# Mutating an antibody Fv against an acyl carrier protein

The target is an acyl carrier protein from the PVC group.

Target sequence: MNEEAFFALAAQVFDVPRETLTRETAYASIPQWDSVNHLRLVMEAEAAFGVHYPLARIPRLKTLADFLNP

Starting Fv, with VH and VL each numbered sequentially: VH: EVQLVQSGAEVKKPGESLKISCRGSGYSSIRYMIGWVRQMPGKGLEWMGIIVLYDGFARYSPSFQGQVTISADKSINTAYLQWSSLKASDTAMYYCARYVYRRGPGRGSVMYWGQGTLVTVSS VL: DIQMTQSPSSLSASVGDRVTITCRASQSVLNYLNWYQQKPGKTPKLLIYAASSLESGVPSRFSGSGSGTDFTLTISSLQPEDFATYYCQQLGRGFPISFGQGTKVEIK

A model of the two together, with the target as the first chain:
Amino acid sequence: MNEEAFFALAAQVFDVPRETLTRETAYASIPQWDSVNHLRLVMEAEAAFGVHYPLARIPRLKTLADFLNP
Amino acid sequence: EVQLVQSGAEVKKPGESLKISCRGSGYSSIRYMIGWVRQMPGKGLEWMGIIVLYDGFARYSPSFQGQVTISADKSINTAYLQWSSLKASDTAMYYCARYVYRRGPGRGSVMYWGQGTLVTVSS
Amino acid sequence: DIQMTQSPSSLSASVGDRVTITCRASQSVLNYLNWYQQKPGKTPKLLIYAASSLESGVPSRFSGSGSGTDFTLTISSLQPEDFATYYCQQLGRGFPISFGQGTKVEIK
Repeated sequence: MNEEAFFALAAQVFDVPRETLTRETAYASIPQWDSVNHLRLVMEAEAAFGVHYPLARIPRLKTLADFLNP
Repeated sequence: EVQLVQSGAEVKKPGESLKISCRGSGYSSIRYMIGWVRQMPGKGLEWMGIIVLYDGFARYSPSFQGQVTISADKSINTAYLQWSSLKASDTAMYYCARYVYRRGPGRGSVMYWGQGTLVTVSS
Repeated sequence: DIQMTQSPSSLSASVGDRVTITCRASQSVLNYLNWYQQKPGKTPKLLIYAASSLESGVPSRFSGSGSGTDFTLTISSLQPEDFATYYCQQLGRGFPISFGQGTKVEIK
């Protein structure tokens, strides 16, 4: 999956500037990243990049970098 | 082909509690967020909040925060909307809706709606 | 929060007329705008998603256009079954979701 395209998507989902996000940005480290936006990011990434995150994997996606390895 | 089935109409008095339900069929293998929408008689659609069935996390519209409780039982694919003390102004139709993210041209989320639960609160 | 303003609030039209309903967002929602139809006593039904994409099973006389803040739903030739209230909905800025106040279409 294209990393910059993914980070652009994440910035849109969180409604934050792209430059505030890094590979190390973690779940709940910003107020915009809660469970609702977490699941939204999973679903939008699956739709945009044709990837799949198994249900058991979803709570284990802790950083933005984790999404890059579905 | 996901269907949401809501609990039946309710007639209540002010001060009573109420919990209405929204049960999904055919989505046990699909991740869902369920939203609740109020429609007062003769009025438009008002978004109340959303819940992630997997972990029970709910987010509320500012207008409804503290006014209702949204909860879930993921084991039966069911979301709930609950009042601890009903008011006459709670008289409305209440819809649940499932959010689905579409692929291909025009990606975005859409809502697929349950049939509604009419709640009437009168003395 | 993003406010959605629909125009007009209501209209009357004859069968066969071209009907145009507009929706304005207080901030850009990109193309993340949906249109729903609600007939009296019935559940809202999705017509258009992503501003211009027609939902499966919706007649081709319905179309949507626009992006950013200004959006239009068009019924090219109004039919008796199109008597309903129409709502726009934004999801472009995530949550909270916003609905327009609705446009009631009455057939003369």

All structures and binding effects described here come from computation, not experiment.

## 1. VH R103G and VL Y32E

This pair is predicted to be strongly deleterious. In the starting design, VH R103 hydrogen bonds to the backbone of target E46 and rests against A47, while VL Y32 lies against target Q12. Glycine removes one side chain, and glutamate puts a negative charge near an acidic target. The variant has no reliable pose, so either change could be responsible.

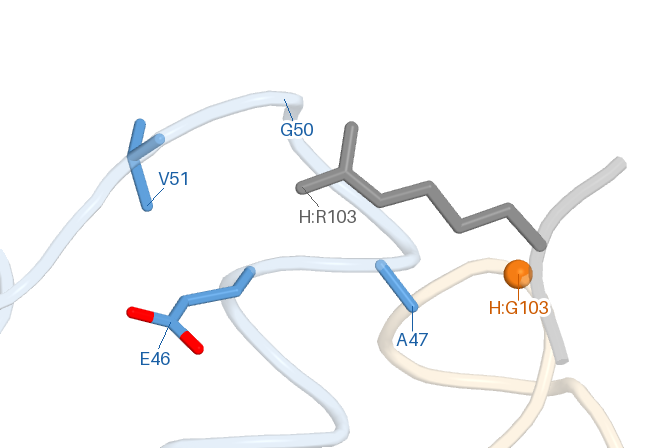
VH R103G laid onto the parent pose near target E46 and A47, with the old side chain gray, the new one orange and target residues blue. Only one of the repeated predictions is pictured each time, with dashes for its possible hydrogen bonds; the text follows the consensus of the predictions, so the two can differ.

## 2. VH R31K and VH Y101F

Together, these conservative mutations are predicted to be beneficial. In CDR-H1, VH K31 keeps the salt bridge to target E46 and the contact with I58. In CDR-H3, VH F101 still packs against target M43 and E44 and adds R40, suggesting that the ring serves well without its hydroxyl. VH Y54 also gains contact with target I58. The variant becomes the parent sequence.

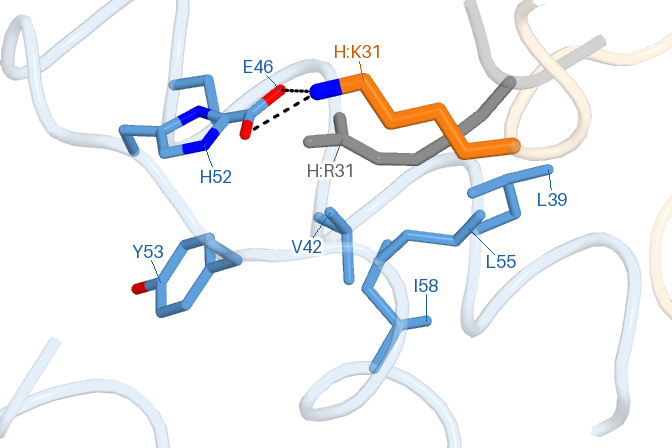
VH R31K with target E46, Y53, L55 and I58.

## 3. VL Y32S and VL R93I

The prediction for this variant is deleterious. VL Y32 gives up a hydrogen bond to target Q12, and the short serine only grazes D34. VL R93 loses its salt bridge to target D15, while the isoleucine sits against Y27, W33 and H38 in a different binding pose. Those new contacts apparently do not compensate, and the parent sequence stays.

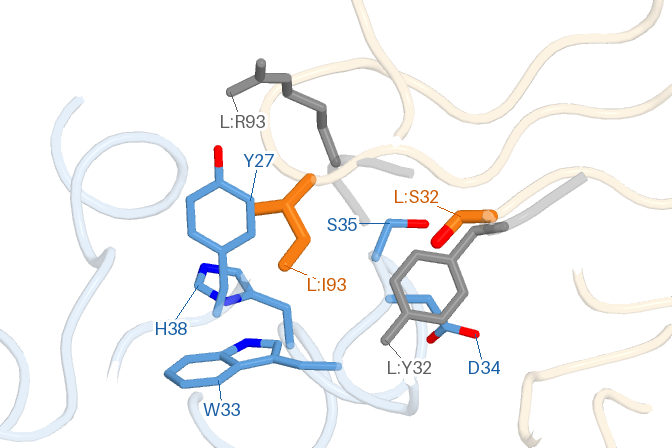
VL R93I and VL Y32S, with the parent laid onto the new pose, near target Y27, W33, D34 and H38.

## 4. VL L30R and VL L91D

These mutations are predicted to be beneficial. VL L91, in CDR-L3, hardly reaches target R40, whereas aspartate forms a salt bridge with it. VL R30 contacts target Q12, where leucine had no stable partner. VL F95 also gains packing against target R40, though VH R107 loses A48. The new charge pair is a plausible source of the gain, but it is not tested alone. Both mutations carry forward.

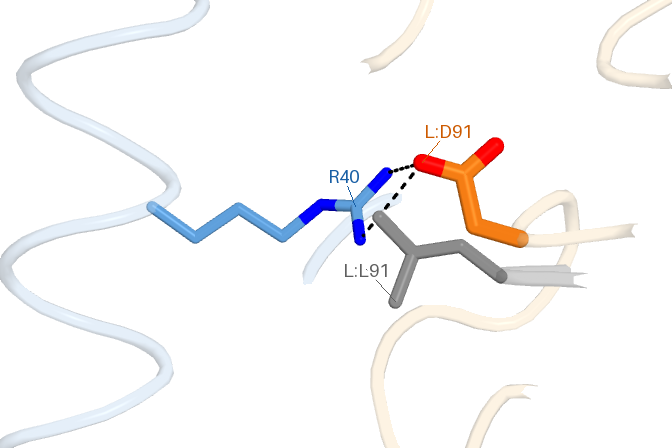
VL L91D beside target R40.

## 5. VL S53N and VL P96R

A beneficial effect is predicted for this pair. VL position 53 makes no lasting target contact as serine or asparagine. VL P96 makes none either, but arginine forms a salt bridge to target D15, which probably explains the gain. Several VH contacts rearrange too, with VH I30 picking up target I58. Both mutations join the parent sequence.

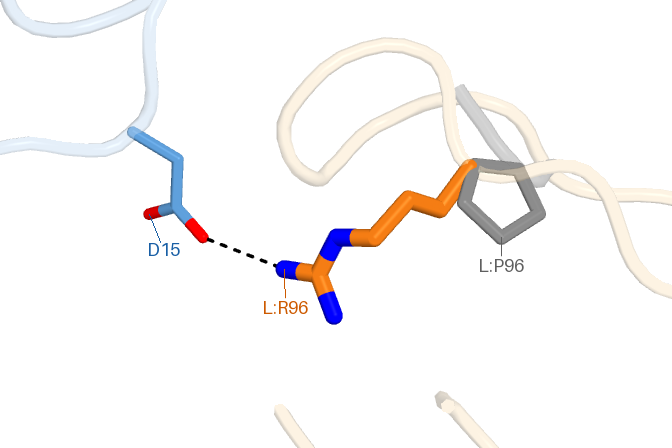
VL P96R beside target D15.

## 6. VH F57H and VH M111F

This variant is predicted to be neutral. In CDR-H2, VH F57 covers target D34, S35 and V36. Histidine loses V36 but hydrogen bonds to D34, perhaps an even trade of packing for polar contact. VH position 111 has no consistent target contact before or after. The parent sequence is unchanged.

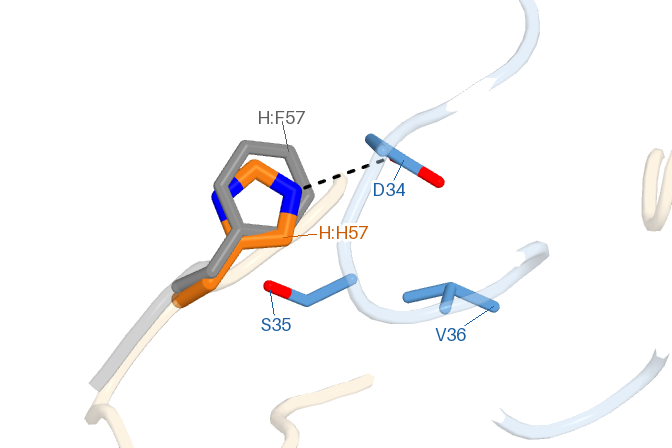
VH F57H with target D34, S35 and V36.

## 7. VH P105G and VL V29I

These two are predicted to be neutral. Neither position holds a contact with the target, with the old residue or the new, and VH F101 merely trades target R40 for A47. The extra flexibility glycine can give CDR-H3 seems to matter little here. Neither mutation is kept.

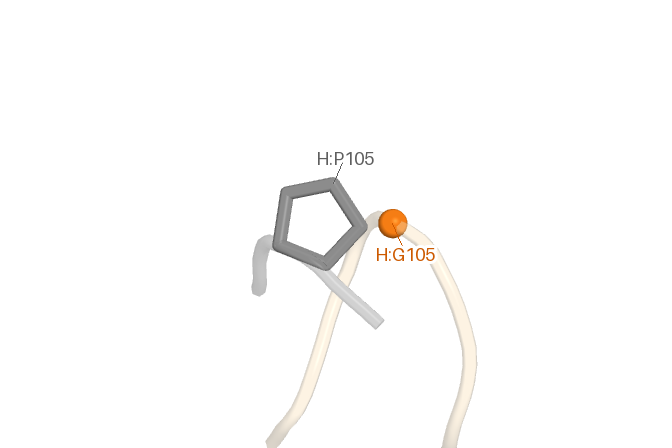
VH P105G, with no target residue close enough to draw.

## 8. VH R103V and VL R93Y

The predicted effect is strongly deleterious. Valine at VH 103 touches target A47 but cannot supply arginine's hydrogen bond to the E46 backbone. Tyrosine at VL 93 still lies against target D15, without the charge for a salt bridge. Two polar interactions disappear at once, so the cost cannot be assigned to either. The parent sequence stands.

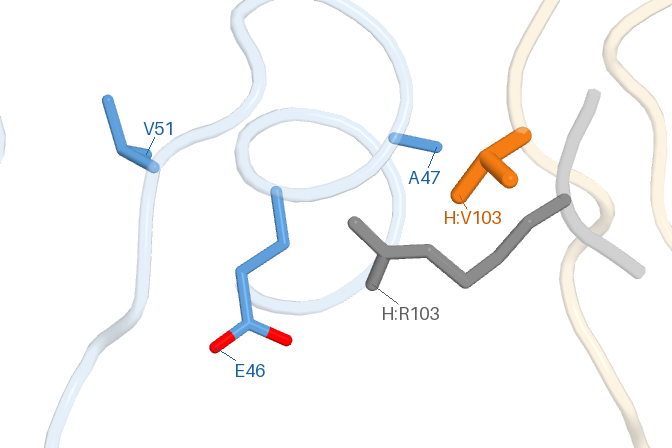
VH R103V near target E46, A47 and V51.

## 9. VH R59Y and VL F95T

This combination is predicted to be strongly deleterious. VH R59 pairs with target D34 and packs against V36; tyrosine gives up both the salt bridge and V36, hydrogen bonding to S35 instead. The smaller VL T95 keeps target V36 but loses R40. The pose shifts, and VH F57 slips off target D34 and V36. The new hydrogen bonds appear a poor substitute, and the variant is dropped.

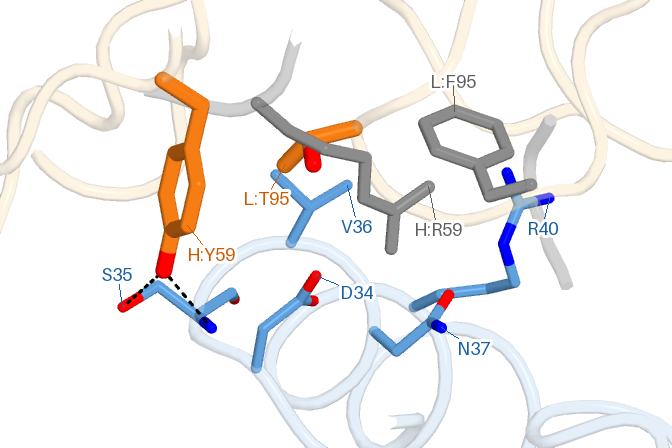
VH R59Y and VL F95T with target D34, S35, V36 and R40.

## 10. VH M111F and VL V29I

Combined, these previously tried mutations are predicted to be neutral. Neither side chain engages the target steadily. Small adjustments elsewhere, including VH Y99 meeting target M43 and VL R30 hydrogen bonding to target Q12, bring no net benefit. The parent sequence is retained.

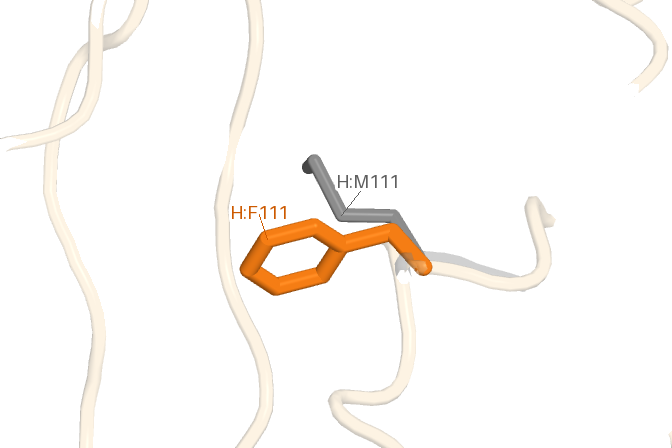
VH M111F, with no target residue within drawing range.

## 11. VH R107N and VL R30Y

A neutral result is predicted. VH R107 has a salt bridge to target E44 and touches A47, and asparagine loses both. VL Y30 contacts target Q12 much as arginine does. Unless the two effects cancel, this CDR-H3 salt bridge is dispensable and VL 30 needs no charge. Neither mutation is adopted.

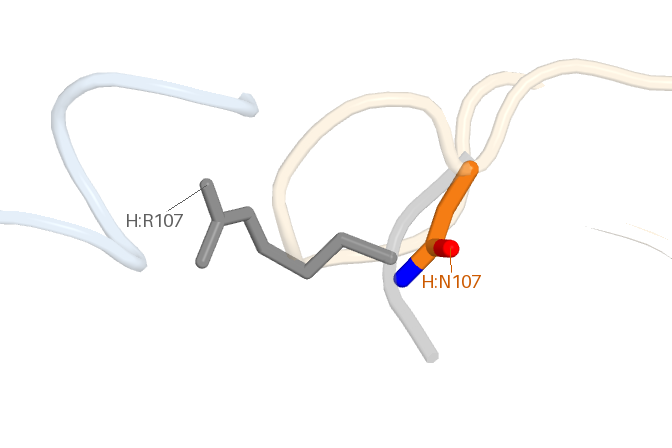
VH R107N, with the parent laid onto the new pose and no target residue near enough to show.

## 12. VH D55S and VL R96I

This pair is predicted to be deleterious. Serine at VH 55 preserves the hydrogen bond to target S35, but isoleucine at VL 96 loses the D15 salt bridge and finds no replacement. That loss is the likelier cause, mirroring the gain when VL R96 arrived in variant 5. The parent sequence stays.

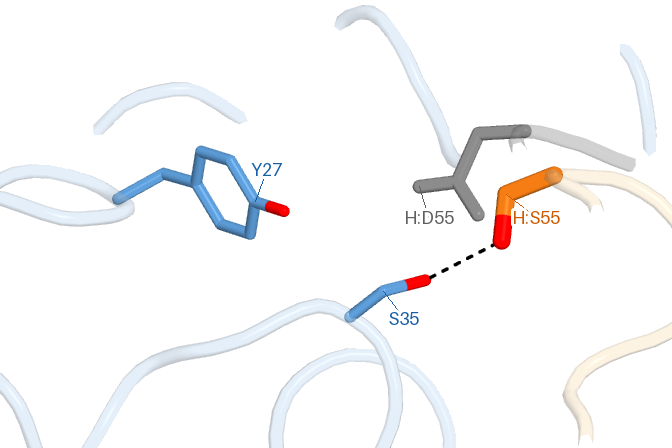
VH D55S near target Y27 and S35.

## 13. VH K31R and VL R93H

The outcome is predicted to be deleterious. Restoring VH R31 keeps the salt bridge to target E46 and adds a hydrogen bond to the Y53 backbone, but loses M43. VL H93 hydrogen bonds to target D15 yet, being mostly uncharged, forms no salt bridge. The weaker pairing may be the cost, although the reversion could also contribute. Both mutations are discarded.

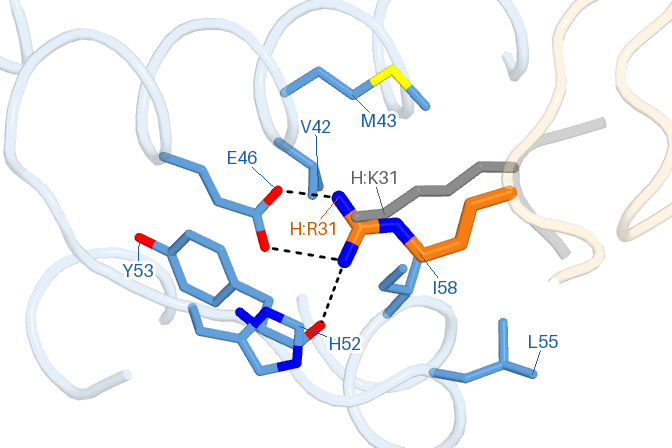
VH K31R with target M43, E46, Y53, L55 and I58.

## 14. VH V52T and VH R103H

These mutations are predicted to be neutral. Threonine, similar in shape to valine, keeps VH 52 against target S35, V36 and L39. VH H103 loses the hydrogen bond to the target E46 backbone and has no stable contact. That bond therefore looks nonessential, hinting that the VL mutations mattered in variants 1 and 8. The parent sequence is kept.

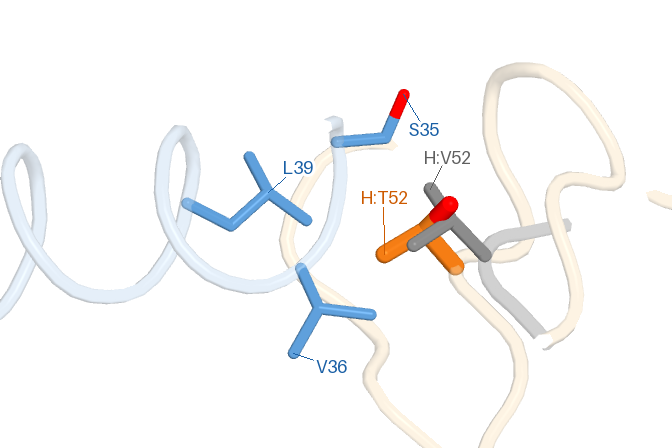
VH V52T against target S35, V36 and L39.

## 15. VH F57Y and VH R59Q

This variant is predicted to be strongly deleterious. VH Y57 retains its packing and adds a hydrogen bond to target D34. VH Q59 also hydrogen bonds to target D34, but loses the salt bridge and the V36 contact. The bridge between VL R96 and target D15 breaks as well. Since VH 57 tolerated histidine and variant 9 also lacked VH R59, losing the arginine is the probable cause. Neither change is kept.

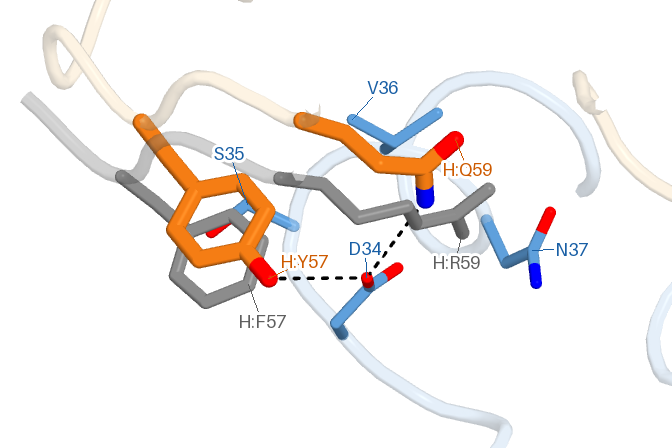
VH F57Y and VH R59Q with target D34, S35 and V36.

## 16. VH V52K and VL Y32F

A strongly deleterious effect is predicted. Lysine puts a long, charged side chain where VH V52 fits against target S35, V36 and L39. Phenylalanine removes the hydroxyl from VL Y32, which in this parent hydrogen bonds to target E44. Both could hurt, and with no dependable pose the cause remains unresolved. The parent sequence stands.

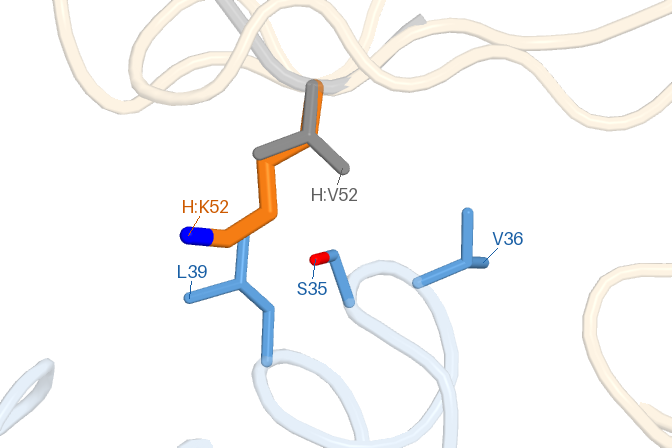
VH V52K laid onto the parent pose near target S35, V36 and L39.

## What this target wants from a binder

The best design is variant 5, carrying VH R31K and Y101F with VL L30R, S53N, L91D and P96R. It has a confidently modelled interface and is predicted to bind far better than the start.

Final sequence: VH: EVQLVQSGAEVKKPGESLKISCRGSGYSSIKYMIGWVRQMPGKGLEWMGIIVLYDGFARYSPSFQGQVTISADKSINTAYLQWSSLKASDTAMYYCARYVFRRGPGRGSVMYWGQGTLVTVSS VL: DIQMTQSPSSLSASVGDRVTITCRASQSVRNYLNWYQQKPGKTPKLLIYAASNLESGVPSRFSGSGSGTDFTLTISSLQPEDFATYYCQQDGRGFRISFGQGTKVEIK

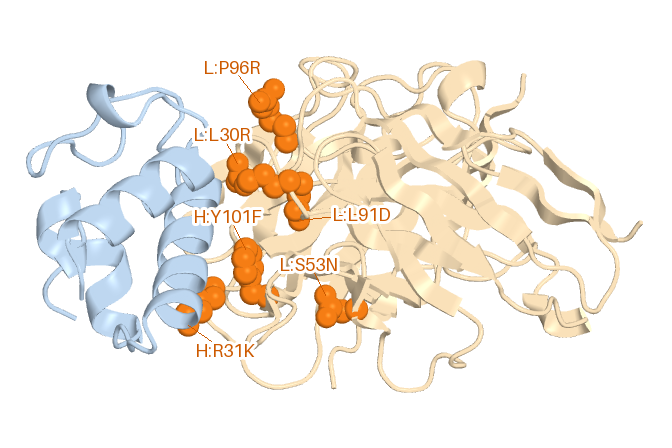
The final complex, with the target pale blue, the binder pale orange and side chains that differ from the start as orange spheres.

The predictions favor matched charges: VL R93 and R96 for target D15, VH R59 for target D34, VH K31 for target E46, and VL D91 for target R40. Not every salt bridge seems equally valuable, as VH R107 can be replaced with little predicted change.

They also favor largely nonpolar packing over target V36, L39 and M43, with a compact branched residue at VH 52 and aromatic rings at VH 57, VH 101 and VL 95. Tyrosine is preferred at VL 32, where its hydroxyl can hydrogen bond.

Avoid replacing VH R59, VL R93 or VL R96 with uncharged residues, even ones that hydrogen bond, and be wary of changing VL Y32 or putting lysine at VH 52. Because every variant carries two mutations, these single-position preferences remain inferences.